Scientist: The target is the protein TonB from Marinobacter: MEKGPEQEAAGEEADNEDSQDAVELKNAGNSADVDSYLSKLSRHLARYYEYPRRARRLGQQGTPVIVFEFNRAGELIDHSLRDSSGHELLDDAAREMLTQAAPLPEVPDDMRGNTFTYALPVRFSLR

The starting binder is an antibody Fv: VH: QVQLVQSGAEVKKPGASVKVSCKASGYTFTNYYINWMRQAPGQGLEWMGWIAANNDGATYADKFQGRVTFTLDTSISTAYMELSRLRSDDTAVYYCARSSSSGPGGLLYWGQGTLVTVSS VL: DVVMTQSPLSLPVTLGQPASISCRSSQSLLTYFGRSLLHWYLQKPGQSPQLLIYLASNRFSGVPDRFSGSGSGTDFTLKISRVEAEDVGVYYCMQNLYKPYTFGQGTKLEIK

Where do they meet?

Colleague: The structures and outcomes here are all model predictions, untested by experiment. H: and L: mark the binder's heavy and light chains, target residues have no prefix, and numbering is sequential along each chain.

CDR-H1 and CDR-H2 gather around the target loop residue P103, while CDR-H3 reaches P5 and E6. CDR-L1 lies against the strands containing V67 to E69 and I77 to S80, and CDR-L3 meets E75, I77, N114 and T115. Each design is compared with the incumbent, the best so far.

Scientist: What does L:N96->F do in CDR-L3?

Colleague: Predicted binding is about the same, so the starting design stays. Neither side chain keeps a steady contact with the target, and the large ring seems simply to be tolerated. A few contacts disappear elsewhere, including H:T59 against A73, at no evident cost.

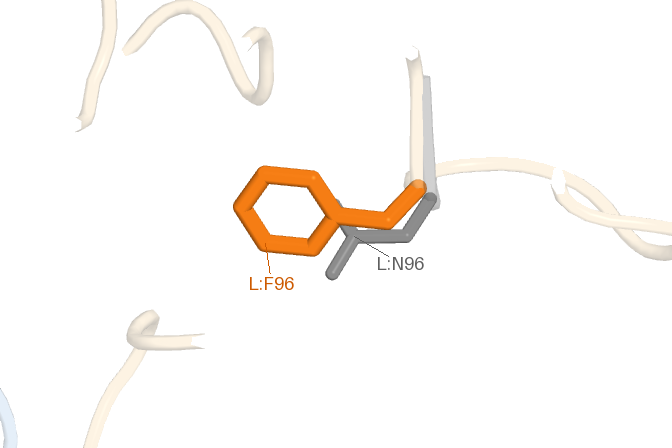
L:N96->F, with no target residue near enough to draw; close-ups show the old side chain in gray, the new in orange and target residues in blue. In every panel, a dashed line is a polar contact in that particular model; some don't hold up in repeat predictions, and the text doesn't count them.

Scientist: And L:R35->K, in CDR-L1?

Colleague: This design is predicted to bind more tightly and becomes the incumbent. Both residues form a salt bridge with D78, so the charge pairing survives. Lysine's smaller charged tip may fit better here, though that is an inference: elsewhere the design only loses contacts, with P5 and G11.

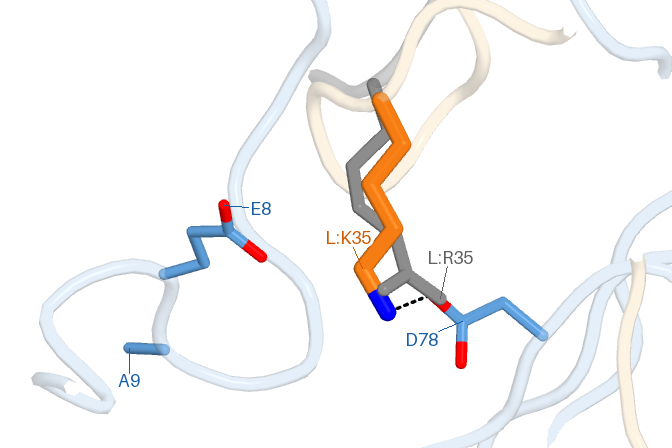
L:R35->K with target residues E8, A9 and D78.

Scientist: What about L:Y98->H in CDR-L3?

Colleague: The predicted effect is positive, and the swap is carried forward. Tyrosine rests against Q20 and N114, whereas histidine keeps only N114. Meanwhile L:Q27 gains a hydrogen bond to N114 and H:P104 meets E75. The smaller ring may let nearby loops settle against the target.

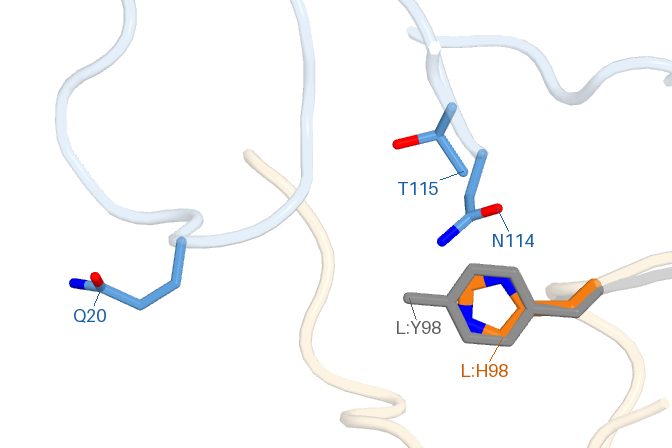
L:Y98->H with target residues Q20, N114 and T115.

Scientist: How does the neighbouring swap L:L97->F fare?

Colleague: It is expected to make a weaker binder, so leucine stays. Both side chains lie against I77 and T115, but with phenylalanine the backbone hydrogen bond to N71 goes, as does the bond from L:Q27 to N114. The bulkier ring probably nudges the loop, and new CDR-L1 contacts with A22 and D78 do not appear to compensate.

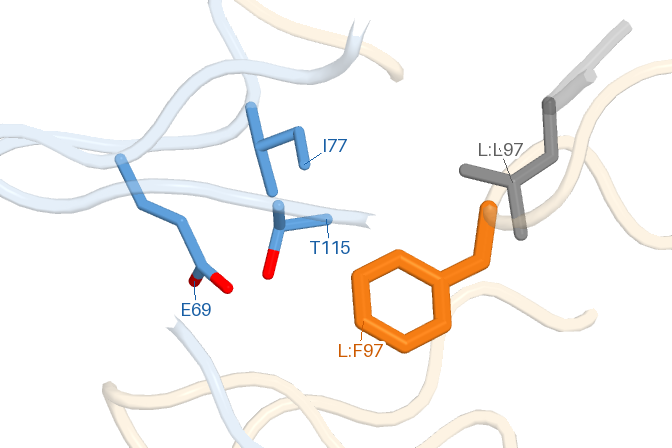
L:L97->F with target residues E69, I77 and T115.

Scientist: Back in CDR-L1, what happens with L:F33->Y?

Colleague: Predicted binding is much weaker, and the swap is dropped. Phenylalanine nestles against V67, F68 and E69 on one strand and D78, H79 and S80 on another. The tyrosine design cannot be placed reliably on the target, so its contacts are unknown. Plausibly this snug site lacks room or a hydrogen-bond partner for the added hydroxyl.

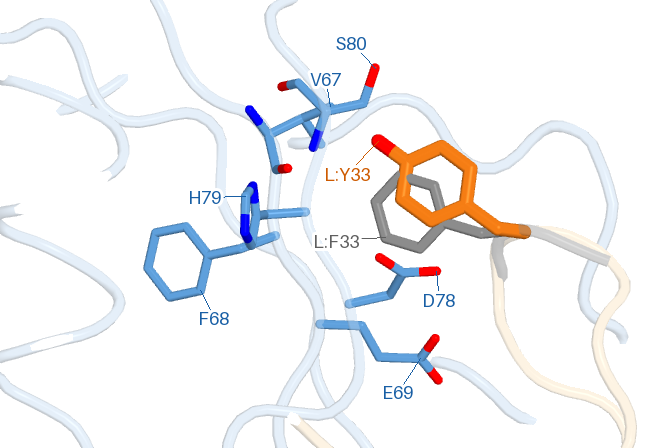
L:F33->Y laid onto the earlier design's pose, with target residues V67 to E69 and D78 to S80.

Scientist: And L:Y32->S, just before it?

Colleague: That design is predicted to bind far more weakly, so tyrosine remains. It lies against N16, S19, E69 and T117, while its backbone hydrogen-bonds to E69. Serine keeps that bond and adds another to E69, but the packing vanishes and the binder shifts. A small polar group apparently cannot replace the broad aromatic surface.

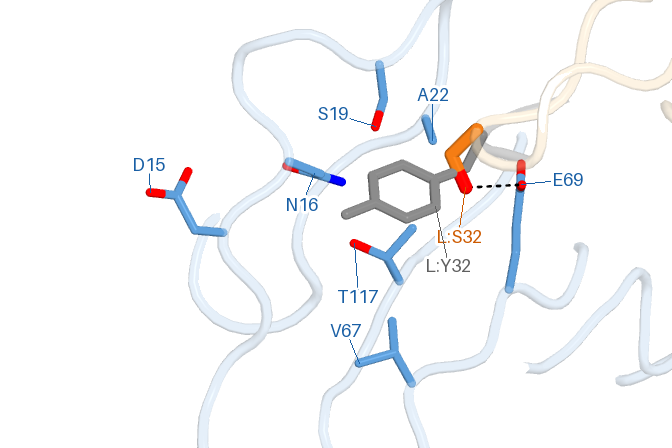
L:Y32->S with target residues including N16, S19, E69 and T117.

Scientist: What does H:A53->P do in CDR-H2?

Colleague: It leaves predicted binding essentially unchanged and is not kept. Neither residue makes a lasting contact with the target, and the loop seems to accommodate proline's more restricted backbone.

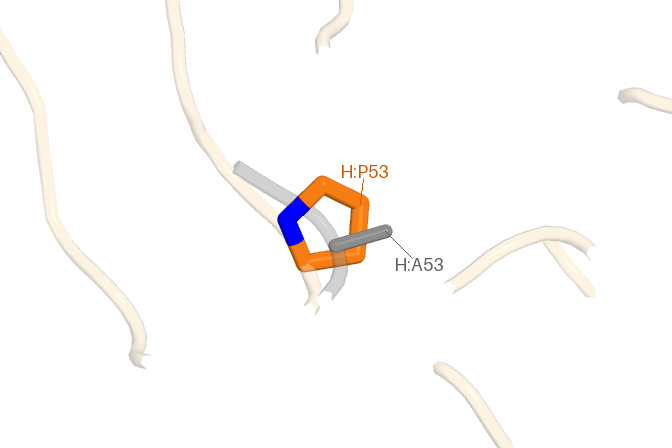
H:A53->P, with no target residue close enough to draw.

Scientist: And H:S100->N in CDR-H3?

Colleague: The predicted effect is neutral, so the incumbent holds. Serine and asparagine both only graze E75. The binder moves and H:P104 leaves E75 and I77, which suggests that a changed pose need not be costly.

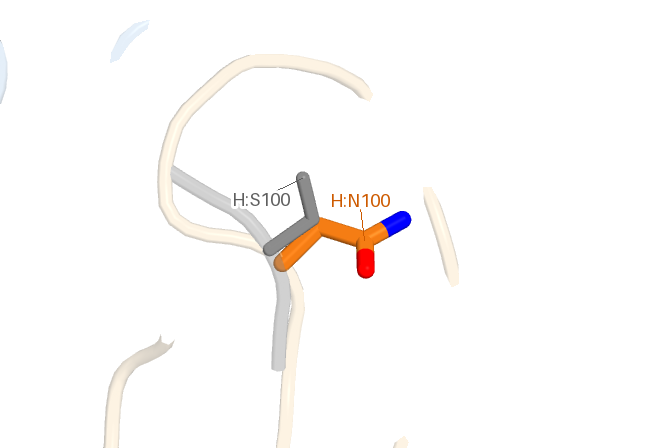
H:S100->N, with no target residue within drawing range.

Scientist: What comes of L:P100->R in CDR-L3?

Colleague: This is expected to be a stronger binder, and it becomes the incumbent. The contacts do not explain why. Neither residue steadily touches the target, and the design loses hydrogen bonds from H:W50 to E75 and L:Y101 to N71, plus a salt bridge from L:K99 to E106. Extra positive charge near an acidic surface or a freer loop might help, but both are conjecture.

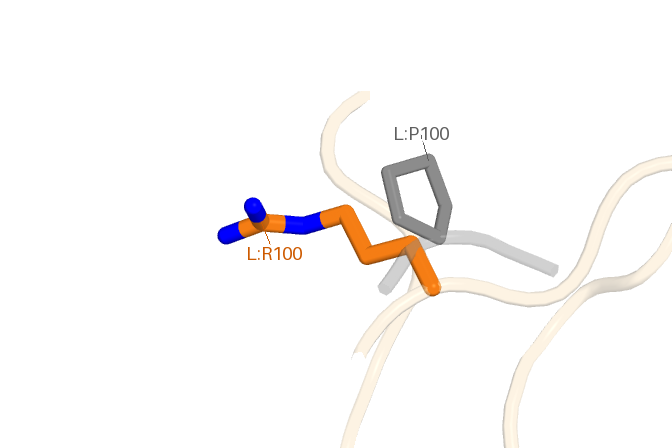
L:P100->R, with the old binder laid onto the new pose and no target residue near enough to draw.

Scientist: How about L:Y101->A, next along?

Colleague: Predicted binding hardly changes, and the swap is not adopted. Tyrosine leans on E75 and hydrogen-bonds to it, while alanine has no steady contact. CDR-H3 also loses links to P5 and E6, but L:K99 regains its salt bridge with E106. Either that compensates or the lost contacts contribute little.

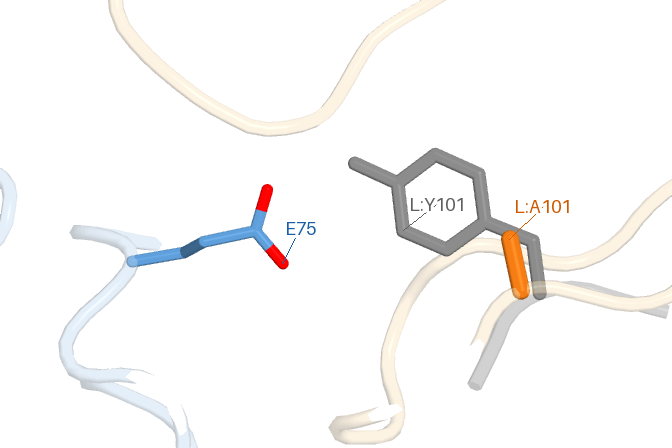
L:Y101->A with target residue E75.

Scientist: What about H:G106->L in CDR-H3?

Colleague: The predicted effect is strongly negative, so glycine stays. Its backbone hydrogen-bonds to the backbone of P5, whereas leucine finds no stable partner. The binder shifts, separating H:R98 from E6, H:P104 from I77 and H:L108 from P5. The loop may need glycine's small size or its unusual backbone angles.

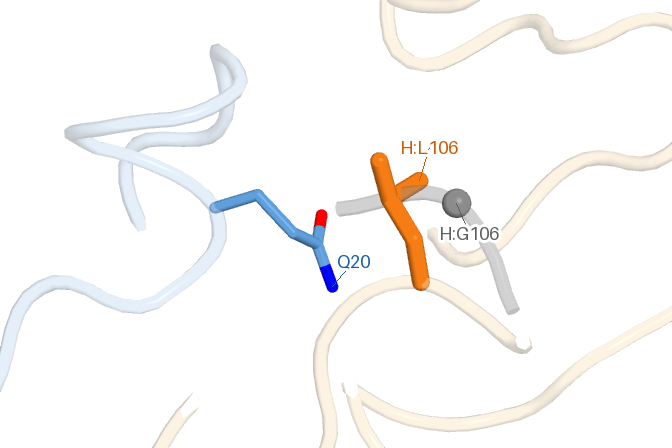
H:G106->L with target residue Q20, the old binder laid onto the new pose.

Scientist: And H:Y33->N, in CDR-H1?

Colleague: It is expected to give a much weaker binder and is set aside. Tyrosine spans E75 and P103; asparagine instead hydrogen-bonds to the backbone of A73. In the altered pose H:S99 gains a bond to E75, but CDR-H2 loses contacts with E75, A102 and P103. The ring probably helps seat the heavy chain across these target loops.

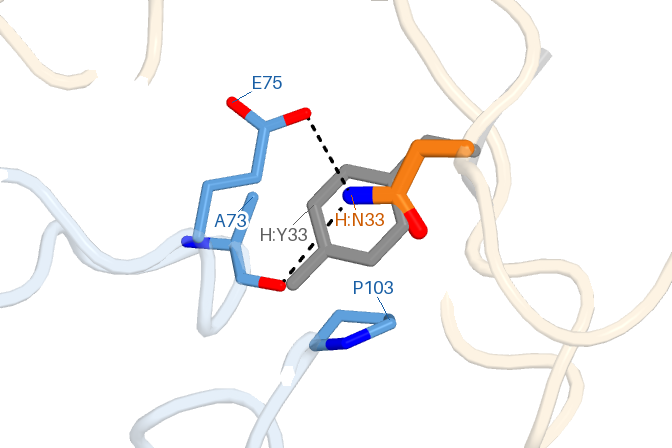
H:Y33->N with target residues A73, E75 and P103, the old binder laid onto the new pose.

Scientist: Returning to CDR-H3, what does H:G106->A do?

Colleague: Predicted binding is far weaker, and the incumbent stands. As with leucine, the backbone bond to P5 goes unreplaced, H:L108 leaves P5 and the pose changes. Even a methyl group seems too much. Since L:Y101->A loses those same P5 contacts without penalty, a disturbed loop shape is the likelier cause.

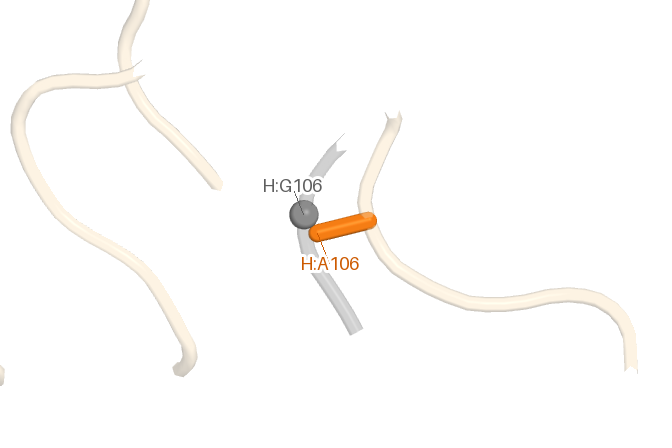
H:G106->A, with the old binder laid onto the new pose and no target residue in drawing range.

Scientist: And L:Y101->K in CDR-L3?

Colleague: It is predicted to bind about as tightly as the incumbent, which stays. Lysine replaces tyrosine's hydrogen bond and packing at E75 with a salt bridge. L:K99 again pairs with E106, while H:W50 leaves E75. Charged groups give up water to pair, which may explain why the added salt bridges bring no net gain.

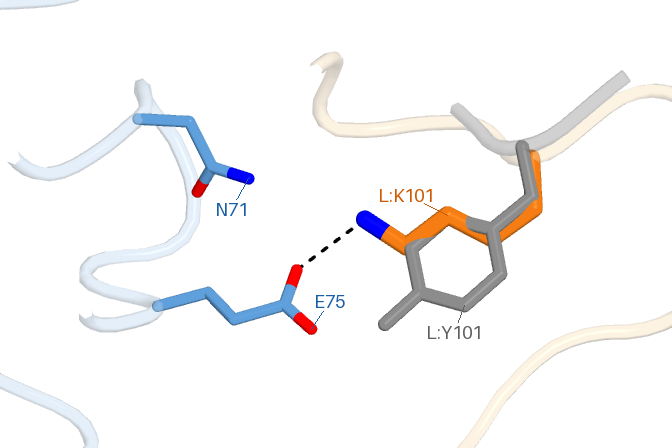
L:Y101->K with target residues N71 and E75.

Scientist: What happens with L:N96->D in the same loop?

Colleague: This design is predicted to bind more weakly and is not kept. Asparagine just brushes E75 and I77; aspartate holds no contact, and heavy-chain contacts with E75, I77 and P5 are lost. Because the much larger phenylalanine is tolerated here in the starting design, negative charge near E75 is a likelier problem than shape.

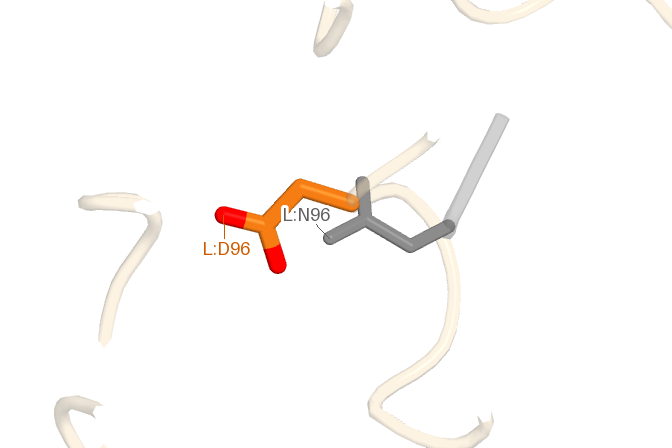
L:N96->D, with no target residue close enough to draw.

Scientist: How does H:A52->S fare in CDR-H2?

Colleague: There is no appreciable change in predicted binding, so alanine remains. Both small side chains sit against P103, and the hydroxyl adds no bond to the target. The L:K99 salt bridge with E106 returns, again without evident benefit.

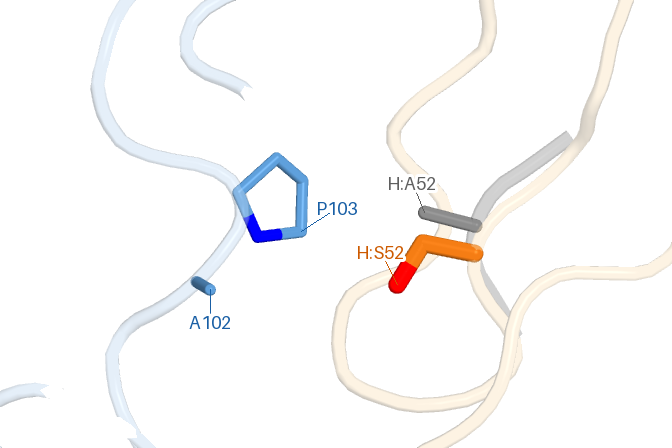
H:A52->S with target residues A102 and P103.

Scientist: And H:N55->E, further along that loop?

Colleague: The predicted effect is large and negative, so the swap is dropped. Asparagine rests on P103, whereas glutamate ends up against E106, another negative charge. The binder shifts, and despite new contacts elsewhere, H:A52 leaves P103 and H:N54 loses its bond to the backbone of A102. Repulsion plausibly dislodges the loop.

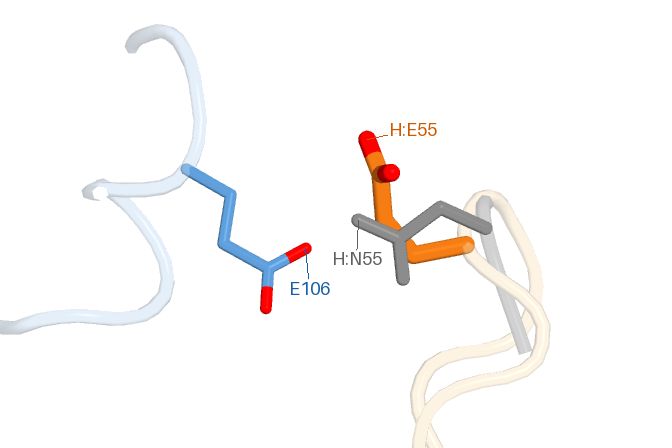
H:N55->E with target residue E106, the old binder laid onto the new pose.

Scientist: Which design is best overall?

Colleague: The one combining L:R35->K, L:Y98->H and L:P100->R. It is predicted to bind much more tightly than the start, with a confidently modelled interface. Its sequence is: VH: QVQLVQSGAEVKKPGASVKVSCKASGYTFTNYYINWMRQAPGQGLEWMGWIAANNDGATYADKFQGRVTFTLDTSISTAYMELSRLRSDDTAVYYCARSSSSGPGGLLYWGQGTLVTVSS VL: DVVMTQSPLSLPVTLGQPASISCRSSQSLLTYFGKSLLHWYLQKPGQSPQLLIYLASNRFSGVPDRFSGSGSGTDFTLKISRVEAEDVGVYYCMQNLHKRYTFGQGTKLEIK

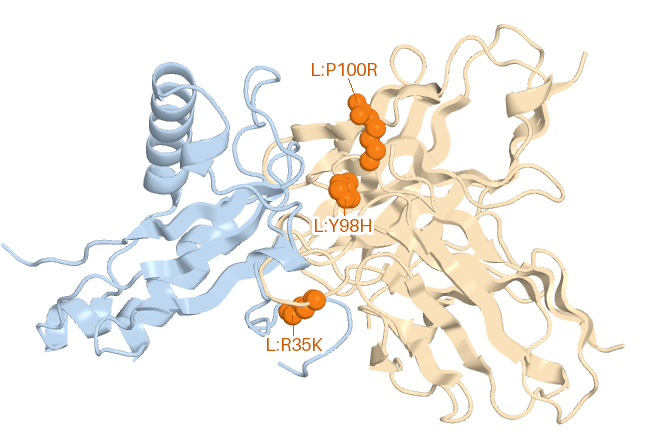
The final complex, with the target pale blue, the binder pale orange and side chains that differ from the start as orange spheres.

Scientist: So what does this target want from a binder?

Colleague: The predictions favor aromatic packing: L:F33 against the strands, L:Y32 beside E69 and T117, and H:Y33 across E75 and P103. They also favor glycine at H:106, leucine over phenylalanine at L:97, histidine over tyrosine at L:98, and lysine at L:35 to pair with D78. Arginine is preferred to proline at L:100, for unclear reasons. L:101 is permissive, and H:52 accepts alanine or serine.

They argue against adding a hydroxyl to L:F33, giving H:106 a side chain, or placing acids at H:55 and L:96, near the target's glutamates. They also disfavor trading the rings of L:Y32 or H:Y33 for small polar groups, even when a new hydrogen bond results.